# Exploring mutations in a nanobody against a DUF2147 protein

The target is a DUF2147 domain-containing protein from Methylobacteriaceae.

Target sequence: MRTLILAAALAASAVATADEFWPDYSSGWQFALSESAGPGRERYGVVDAEPTGRAEWRVRVECGVRSTRDGQVLSRAVGTGSSGRGASPGFGGQWDWEGGQKGGSFVVTQYRRAPERLDLPGEFTAPECPQRGTGALSSGD

Starting nanobody, numbered sequentially: DVQLQESGGGLVQAGGSLRLSCAASGSTLNLLFLGWWRQAPGKEREFVARITASGFTRLADSVKGRFTISIDSAENTLALQMNRLKPEDTAVYYCFALYRGFYWGQGTQVTVSS

Predicted complex (target, then binder):
């Protein structure tokens, strides 16, 4: 049920056509966000989701700091949790870190009917993660 | 801007192998969240494989056990090793990247003959 490349232009084309490229949630999805963590470093967050039911996913969350020079991971935390559709337009979830320590929650805003998943607002609540920004989403369906 | 260029496509007999590569300009691939999609004639684009910055991989069920995704940080390339190819794998293969935006390559044709 996937389709078409959306054209999400920064300034000039704010409107993507609804049917050109729709995210494929039935094979899961991935969302990624990063922010500066000082000179030569960035803090990153990734949610990788696999389906467990209709509009329900098991998620793996990884957050950390990496070098912007060569991408070497300098620190990371990994956890698992769940996600579901939230209030339109978007979805979110919660996780715990490996070892059972409390993780956090995330929210990804997805514009309904946009086939492209660029510059999506997102946020994480755990200090190991980027806090807020615009990220990108990829999905299999 | 990140620009992506695929290579390694071609014609191969069923049961054969191909290795696709995706080179990035404007960024190192270690900074990117990466994957491959494909599109057969007359069909919608479908997910093939993705890899996170830390090396965690996910593959579509239809290619598990046959395809492998990897990053070669020394050569700044994303690779898709495709083994035991079937005619159903015939498609244009696109690499994509997520890093402060969503970027697609132009595609490389893979044709698997029986």
């Amino acid at each position: 049920m996937r389709t078409l490349i959306l054209a999400a232009a920064l300034a000039a084309s704010a409107v993507a056509t609804a049917d050109e490229f729709w995210p494929d949630y039935s094979s899961g999805w991935q969302f990624a966000l990063s922010e500066s963590a000082g000179p030569g470093r960035e803090r990153y967050g990734v949610v990788d989701a696999e389906p467990t039911g209709r509009a329900e996913w098991r998620v793996r969350v990884e957050c950390g700091v990496r070098s912007t020079r060569d991408g070497q991971v300098l620190s990371r935390a990994v956890g698992t949790g769940s996600s579901g559709r939230g209030a339109s337009p978007g979805f979110g979830g919660q996780w715990d870190w490996e070892g059972g320590q409390k993780g956090g929650s995330f929210v990804v805003t997805q514009y309904r009917r946009a086939p492209e998943r660029l510059d999506l607002p997102g946020e994480f609540t755990a200090p190991e993660c980027p806090q807020r920004g615009t990220g990108a989403l990829s999905s299999g369906d | 801007d990140v620009q992506l260029q695929e290579s390694g496509g071609g014609l191969v007999q069923a049961g054969g192998s191909l290795r696709l590569s995706c080179a990035a300009s404007g960024s190192t691939l270690n900074l990117l969240f990466l994957g491959w999609w494909r599109q057969a004639p007359g069909k919608e684009r479908e997910f093939v494989a993705r890899i996170t910055a830390s090396g965690f991989t996910r593959l579509a069920d239809s290619v598990k056990g046959r395809f492998t995704i990897s990053i070669d940080s020394a050569e700044n390339t994303l690779a898709l090793q495709m083994n035991r190819l079937k005619p159903e794998d015939t498609a244009v293969y696109y690499c994509f990247a997520l890093y402060r935006g969503f970027y697609w390559g132009q595609g490389t044709q893979v044709t698997v003959s029986s």

Every structure and outcome here is computed, and none is measured.

## A53Y + F102Y

Is the A53Y + F102Y variant a weaker or stronger partner for the target? Neither, the prediction suggests. In the binder's CDR2, Ala53 only grazes target Arg66, whereas tyrosine reaches Asp70 and Gly71 and hydrogen-bonds to the Asp70 backbone. In CDR3, however, Tyr102 gives up the phenylalanine's packing against target Glu116, Leu118 and Ser138. Gain and loss may cancel, and neither mutation is kept.

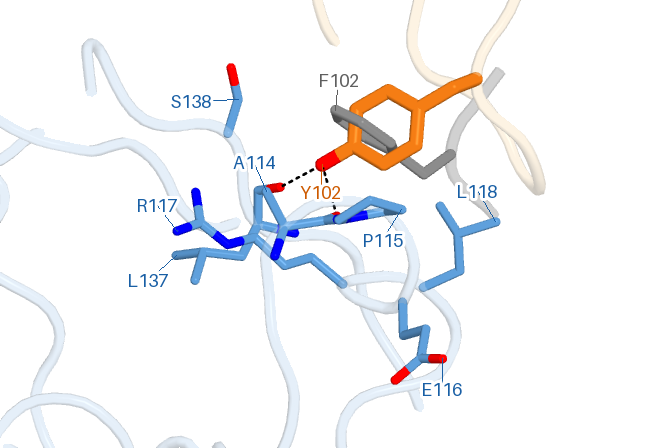
F102Y near target Glu116, Leu118 and Ser138, with the old side chain gray, the new one orange and target residues blue. Throughout, dashed lines are the polar contacts of just the one model drawn; the text follows the consensus of the predictions, so the two can differ.

## F33Y + S54R

With F33Y + S54R, is binding tightened or loosened? Loosened, by the look of the model. In the starting binder, Phe33 of CDR1 rests on target strand residues Gln30, Ala32 and Val46, and Ser54 of CDR2 hydrogen-bonds to Glu62. Arginine might seem a natural partner for that glutamate, but the variant finds no reliable placement, so its contacts cannot be read.

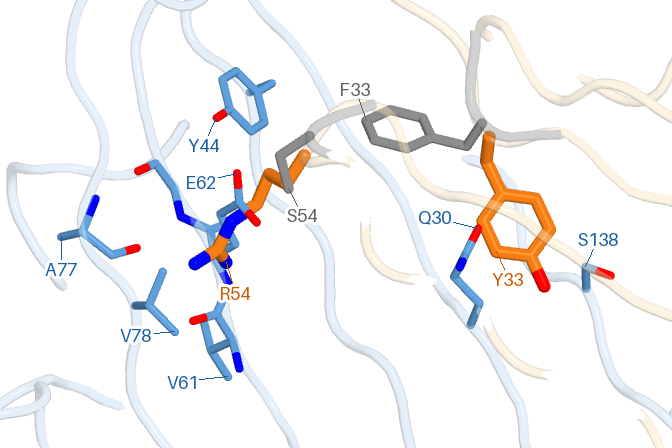
F33Y + S54R laid onto the earlier pose, near target Gln30 and Glu62.

## F33W + L98D

What is the expected outcome of F33W + L98D? Probably diminished binding. The binder's Leu98, in CDR3, normally lies against target Ala136, Leu137 and Ser138. Burying a charge there could be costly, and tryptophan could crowd position 33, but the pose is too uncertain to tell.

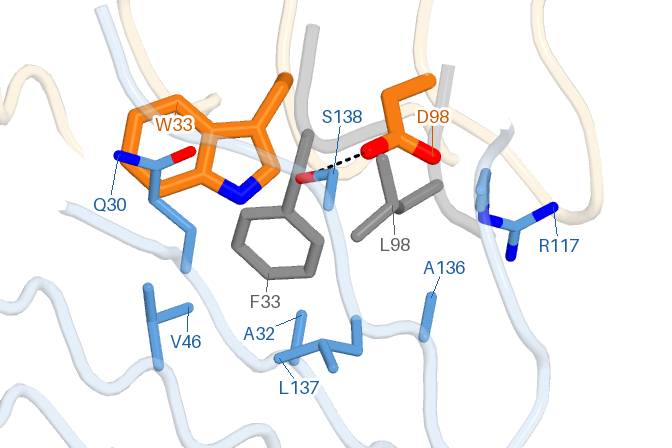
F33W + L98D near target Gln30, Val46, Ala136 and Leu137.

## L32D + F33Y + R58M

Suppose L32D + F33Y + R58M were present. Would the nanobody become a poorer binder? Yes, it is predicted to, and no dependable pose emerges. The binder's Leu32 has little target contact to lose, but Arg58 in CDR2 forms salt bridges with target Asp48 and Glu50. Neutral methionine cannot replace them, which is one plausible cause.

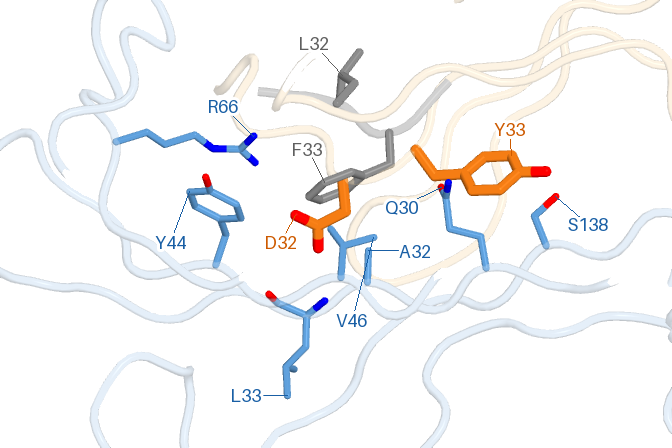
F33Y and L32D laid onto the earlier pose, near target Gln30, Val46 and Arg66.

## N30L + L32F

If you tried N30L + L32F, what would you anticipate for binding? The model gives an improvement, which the local contacts do not explain. In CDR1, Leu30 loses the asparagine's hydrogen bonds to target Arg66 and Asp70, and Phe32 makes no lasting contact. Elsewhere, the binder's framework Arg45 gains a salt bridge to target Glu116. This becomes the best design so far.

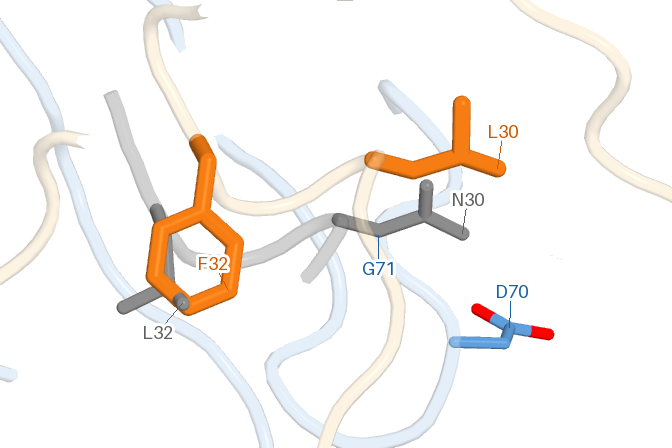
N30L + L32F near target Asp70 and Gly71.

## L30Y + S54N + G101A

Is the L30Y + S54N + G101A variant a weaker or stronger partner? Weaker, it is predicted, with no settled pose. The binder's Leu30 and Gly101 only brush the target, while Ser54 holds the hydrogen bond to target Glu62. All three side chains grow, so crowding is conceivable, though none can be singled out.

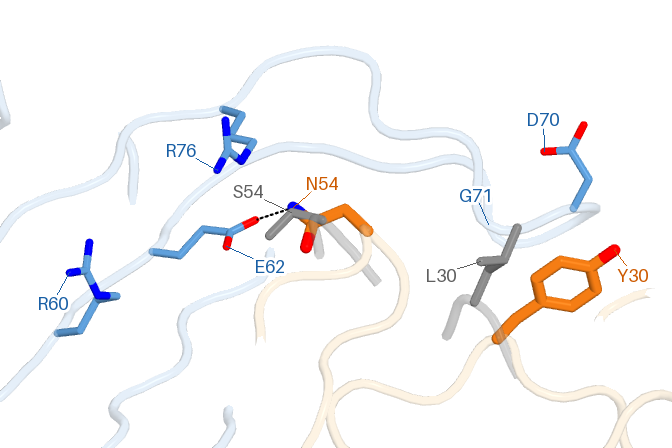
L30Y and S54N near target Glu62, Asp70 and Gly71.

## F33Y + S54T + L98P

With F33Y + S54T + L98P, is binding tightened or loosened? Greatly loosened, in the prediction, and the placement is again unreliable. Binder Phe33 had been lying against target Gln30, Val46 and Asp48, and Leu98 against Ala136. Threonine keeps a hydroxyl for target Glu62, but proline removes a backbone NH and may distort CDR3. Tyr33 recurs in these setbacks, though never alone.

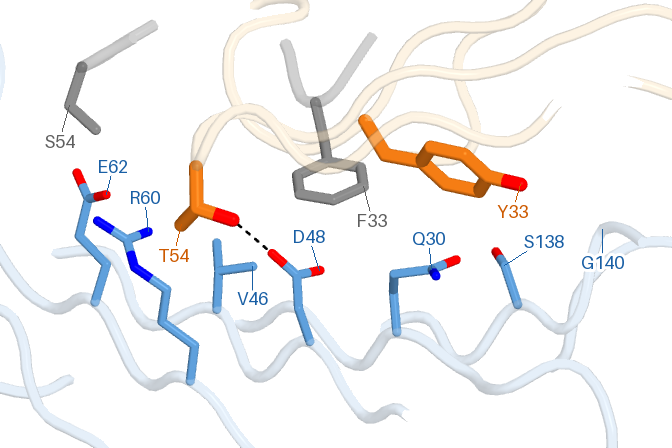
F33Y and S54T near target Gln30, Val46, Asp48 and Glu62.

## F33S + F102L

What is the expected outcome of F33S + F102L? Probably much improved binding. Binder Ser33 scarcely reaches target Gln30 and Val46, while Leu102 keeps the phenylalanine's contacts with Glu116 and Ser138. The binder's Arg45 loses its salt bridge, but its Leu98 gains target Gln30 and Ala32. Smaller side chains may let CDR3 settle closer to the strands. Both mutations carry forward.

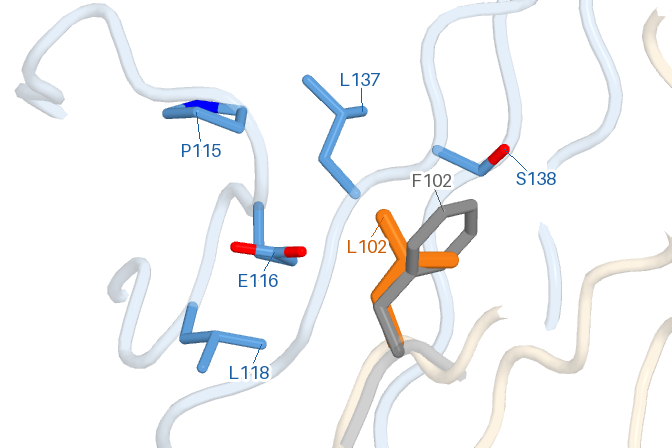
F102L near target Glu116, Leu118 and Ser138.

## L31P + F96Y

Suppose L31P + F96Y were present. Would the nanobody become a poorer binder? No, a better one in the model. Binder Pro31 gives up the leucine's backbone hydrogen bond to target Arg66 and its packing on that loop, and Tyr96 in CDR3 makes only faint contact. However, binder Leu30 takes over the bond to Arg66, and Phe32 now meets target Ala32 and Ser34. A rearranged CDR1 may outweigh the loss of binder Tyr99's bond to target Glu42. This is now the best design so far.

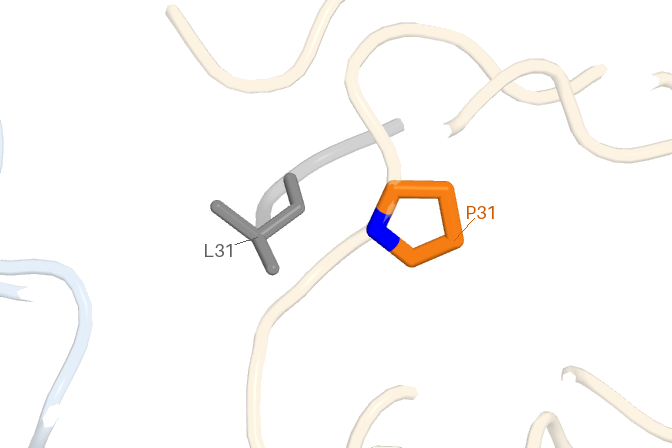
L31P, with the old binder laid onto the new pose and no target residue close enough to draw.

## L29Y + T52R

If you tried L29Y + T52R, what would you anticipate? A steep decline in predicted binding, with no trustworthy pose. Binder Leu29 had nestled against target Arg66, Thr68 and Asp70, and Thr52 sat at the fringe of Gln30 and Arg60. Tyrosine may be too bulky, or the new arginine may repel Arg60.

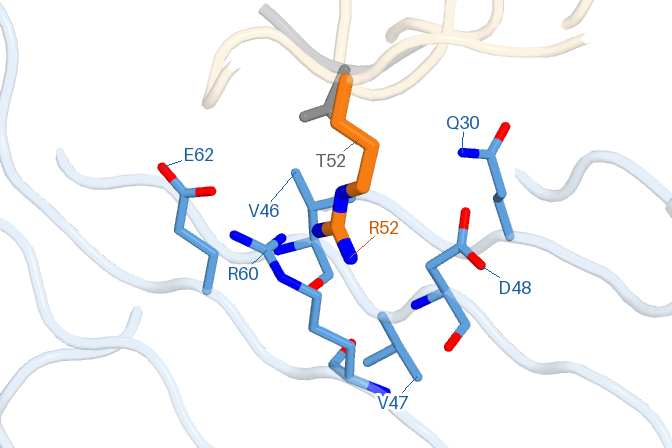
T52R laid onto the earlier pose, near target Gln30, Asp48 and Arg60.

## S33F + R50N + G101R

Is the S33F + R50N + G101R variant a weaker or stronger partner? Stronger, it appears from the model. The binder's restored Phe33 trades serine's hydrogen bond to target Gln30 for packing across Gln30, Val46 and Asp48, so serine was evidently not essential. In CDR2, Asn50 replaces the arginine's salt bridge to target Asp48 with a hydrogen bond, and its smaller size may leave room for the ring. Binder Arg101, like the glycine, only skims target Ala136. All three mutations join the best design so far.

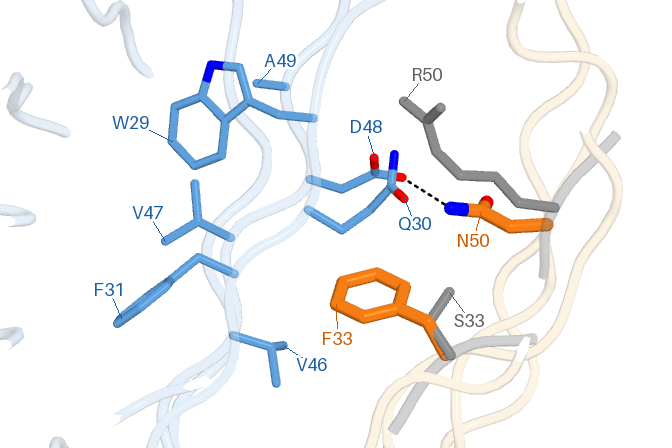
R50N and S33F near target Gln30, Val46 and Asp48.

## L30K + F56H

With L30K + F56H, is binding tightened or loosened? Seemingly neither, as computed. Binder Lys30 keeps the backbone bond to target Arg66 but loses the leucine's packing with Thr68, Asp70 and Gly71. In CDR2, His56 lies against target Arg60 as phenylalanine did. Both positions seem tolerant, and the best design so far stands.

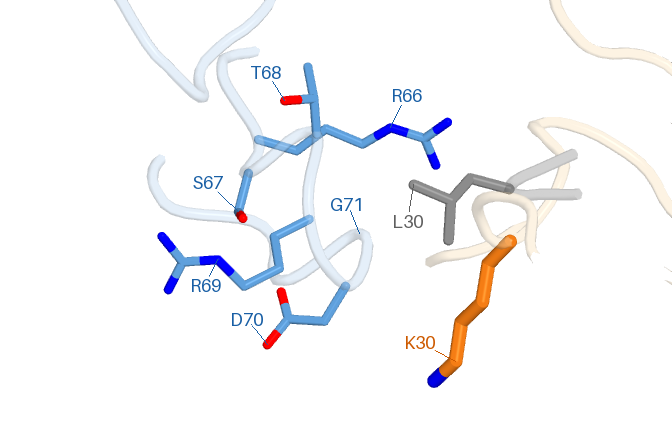
L30K beside the target loop from Arg66 to Gly71.

## N50R + F56V + L102K

What is the expected outcome of N50R + F56V + L102K? Probably much diminished binding. Binder Arg50 regains its salt bridge to target Asp48, and Val56 still meets Arg60. Lys102 hydrogen-bonds to target Ser138 but loses Leu118, a nonpolar neighbor better suited to leucine. That loss may matter, though the contacts hardly account for so large a drop.

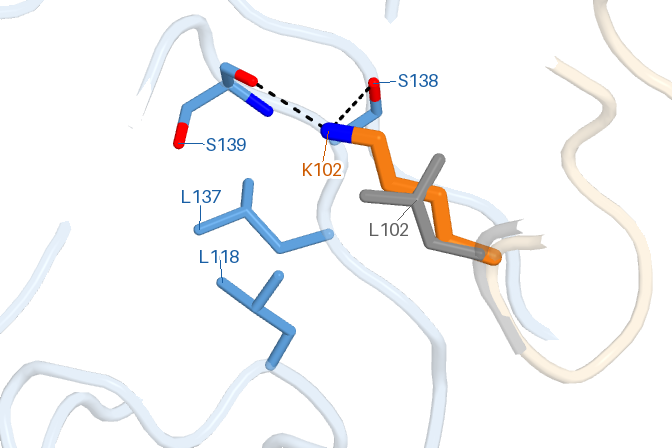
L102K near target Leu118 and Ser138.

## N50R + R100N

Suppose N50R + R100N were present. Would the nanobody become a poorer binder? Yes, a far poorer one by prediction. In CDR3, Asn100 forfeits the arginine's salt bridge to target Glu42. Binder Arg50 engages target Gln30, Asp48 and the Ala49 backbone, yet binder Leu30 slips off the Thr68 to Gly71 loop. Extra contacts at one position need not improve the whole fit.

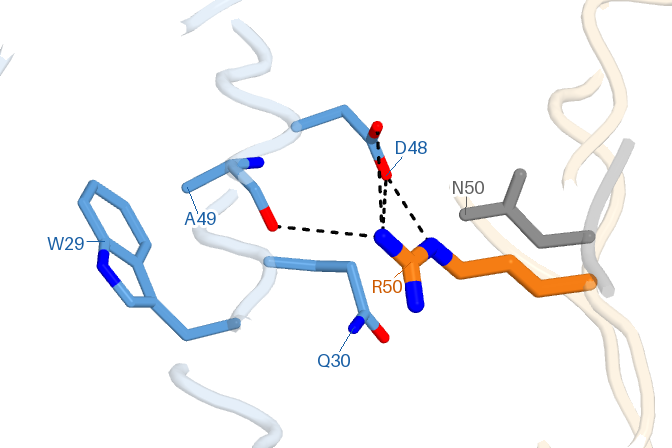
N50R near target Gln30, Asp48 and Ala49.

## P31F + F56V

If you tried P31F + F56V, what would you anticipate? Essentially no change in predicted binding. Binder Phe31 takes the backbone bond to target Arg66 from Leu30, which also loses some loop packing. Val56 stays against target Arg60, and binder Tyr99 regains its bond to Glu42. The contacts seem merely redistributed, and neither mutation is adopted.

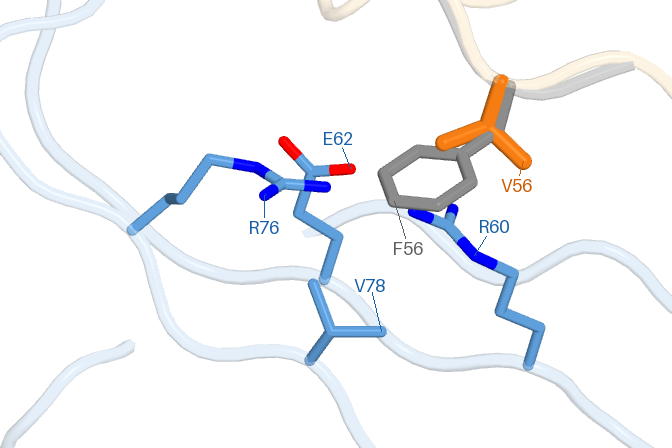
F56V near target Arg60, Glu62 and Arg76.

## P31F + N50R

Is the P31F + N50R variant a weaker or stronger partner? Much weaker, the model indicates. Binder Phe31 again bonds to target Arg66, and Arg50 again pairs with Asp48, while framework Trp37 loses target Ser27. Since P31F was tolerated alongside F56V, suspicion falls on Arg50, common to three large declines. Its bulk may shift the binder, although the contacts do not prove this.

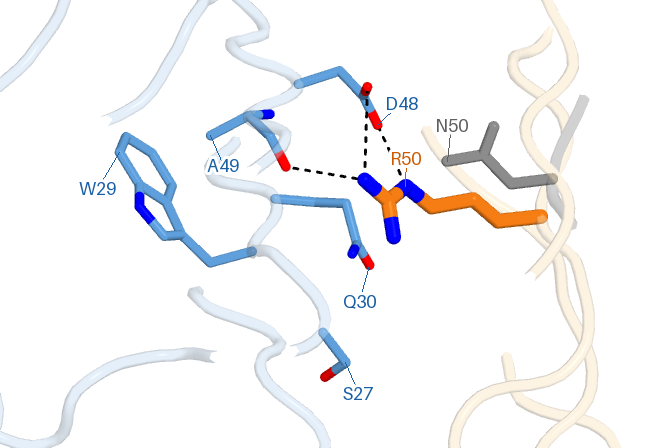
N50R near target Ser27, Gln30, Asp48 and Ala49.

## F33I + L102M

With F33I + L102M, is binding tightened or loosened? Loosened, going by the prediction. Binder Met102 preserves the leucine's contacts with target Leu118 and Ser138. Ile33 keeps target Gln30 and Val46 but falls short of Asp48, and binder Leu30 loses its loop packing. A flat ring may cover these strands better than a branched chain.

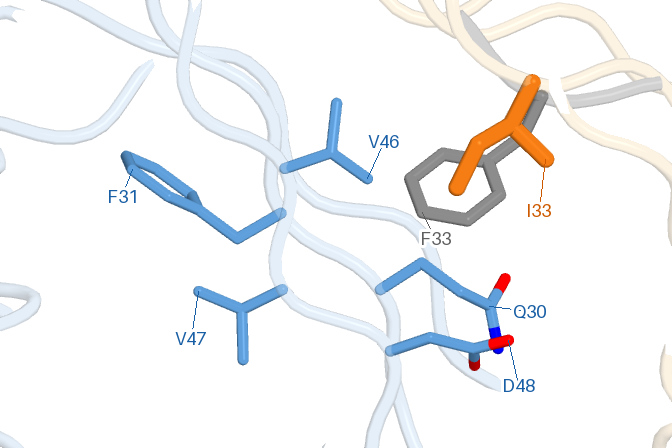
F33I near target Gln30, Val46 and Asp48.

## F56Q + R58Y

What is the expected outcome of F56Q + R58Y? Probably greatly diminished binding, with no credible pose. Binder Phe56 had rested on target Arg60, and Arg58 had lain against Asp48 and Glu50, forming a salt bridge with Asp48. Position 56 has accepted histidine and valine, so losing the positive charge at 58 is the likelier cause.

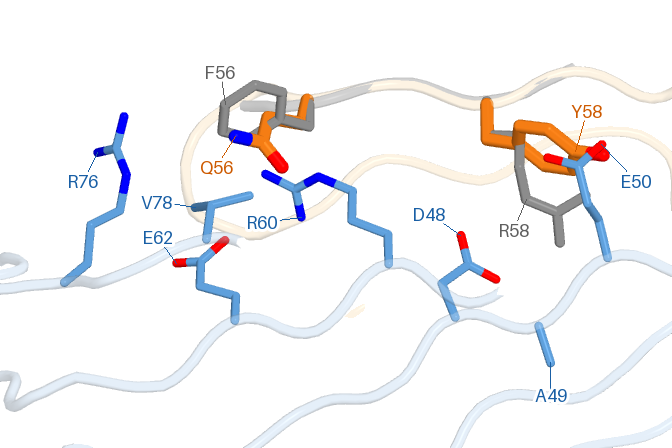
F56Q + R58Y laid onto the earlier pose, near target Asp48, Glu50 and Arg60.

## What the predictions favor

The best design overall carries N30L + L31P + L32F + R50N + F96Y + G101R + F102L. It is predicted to bind far better than the start, with a confidently modelled interface.

Final sequence: DVQLQESGGGLVQAGGSLRLSCAASGSTLLPFFLGWWRQAPGKEREFVANITASGFTRLADSVKGRFTISIDSAENTLALQMNRLKPEDTAVYYCYALYRRLYWGQGTQVTVSS

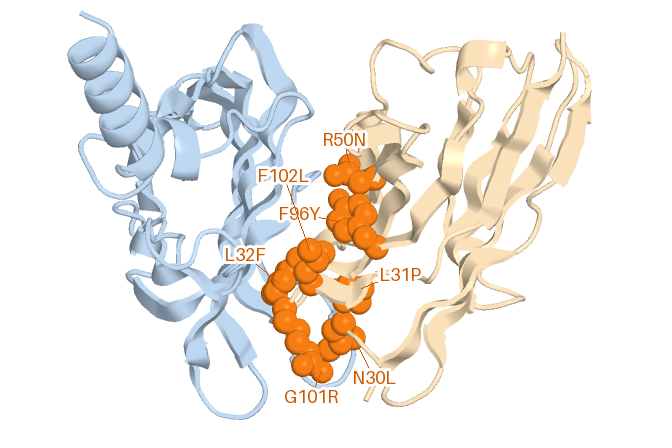
The final complex, with the target pale blue, the binder pale orange and side chains that differ from the start as orange spheres.

The predictions favor nonpolar side chains across the target's strands. Binder Phe32 covers target Ala32, Ser34, Tyr44 and Val46, while Phe33 spans Gln30, Val46 and Asp48. Leu98 links the target's Gln30 to Ala32 stretch with Ala136 and Ser138, and Leu102 meets Leu118. Binder Tyr96 adds a hydrogen bond to target Gln30, and Leu30 holds the loop beginning at Arg66.

The target's acidic residues appear to want particular polar partners: binder Asn50 and Arg58 for Asp48, Ser54 for Glu62, and Arg100 for Glu42. Binder positions 30, 31 and 56 allow some variety.

The predictions argue most clearly against returning arginine to binder position 50 in this design. They also disfavor replacing Ser54, Arg58, Leu98 or Arg100, putting tyrosine, tryptophan or isoleucine at 33, and placing lysine at 102, although each of those was tried only alongside other mutations.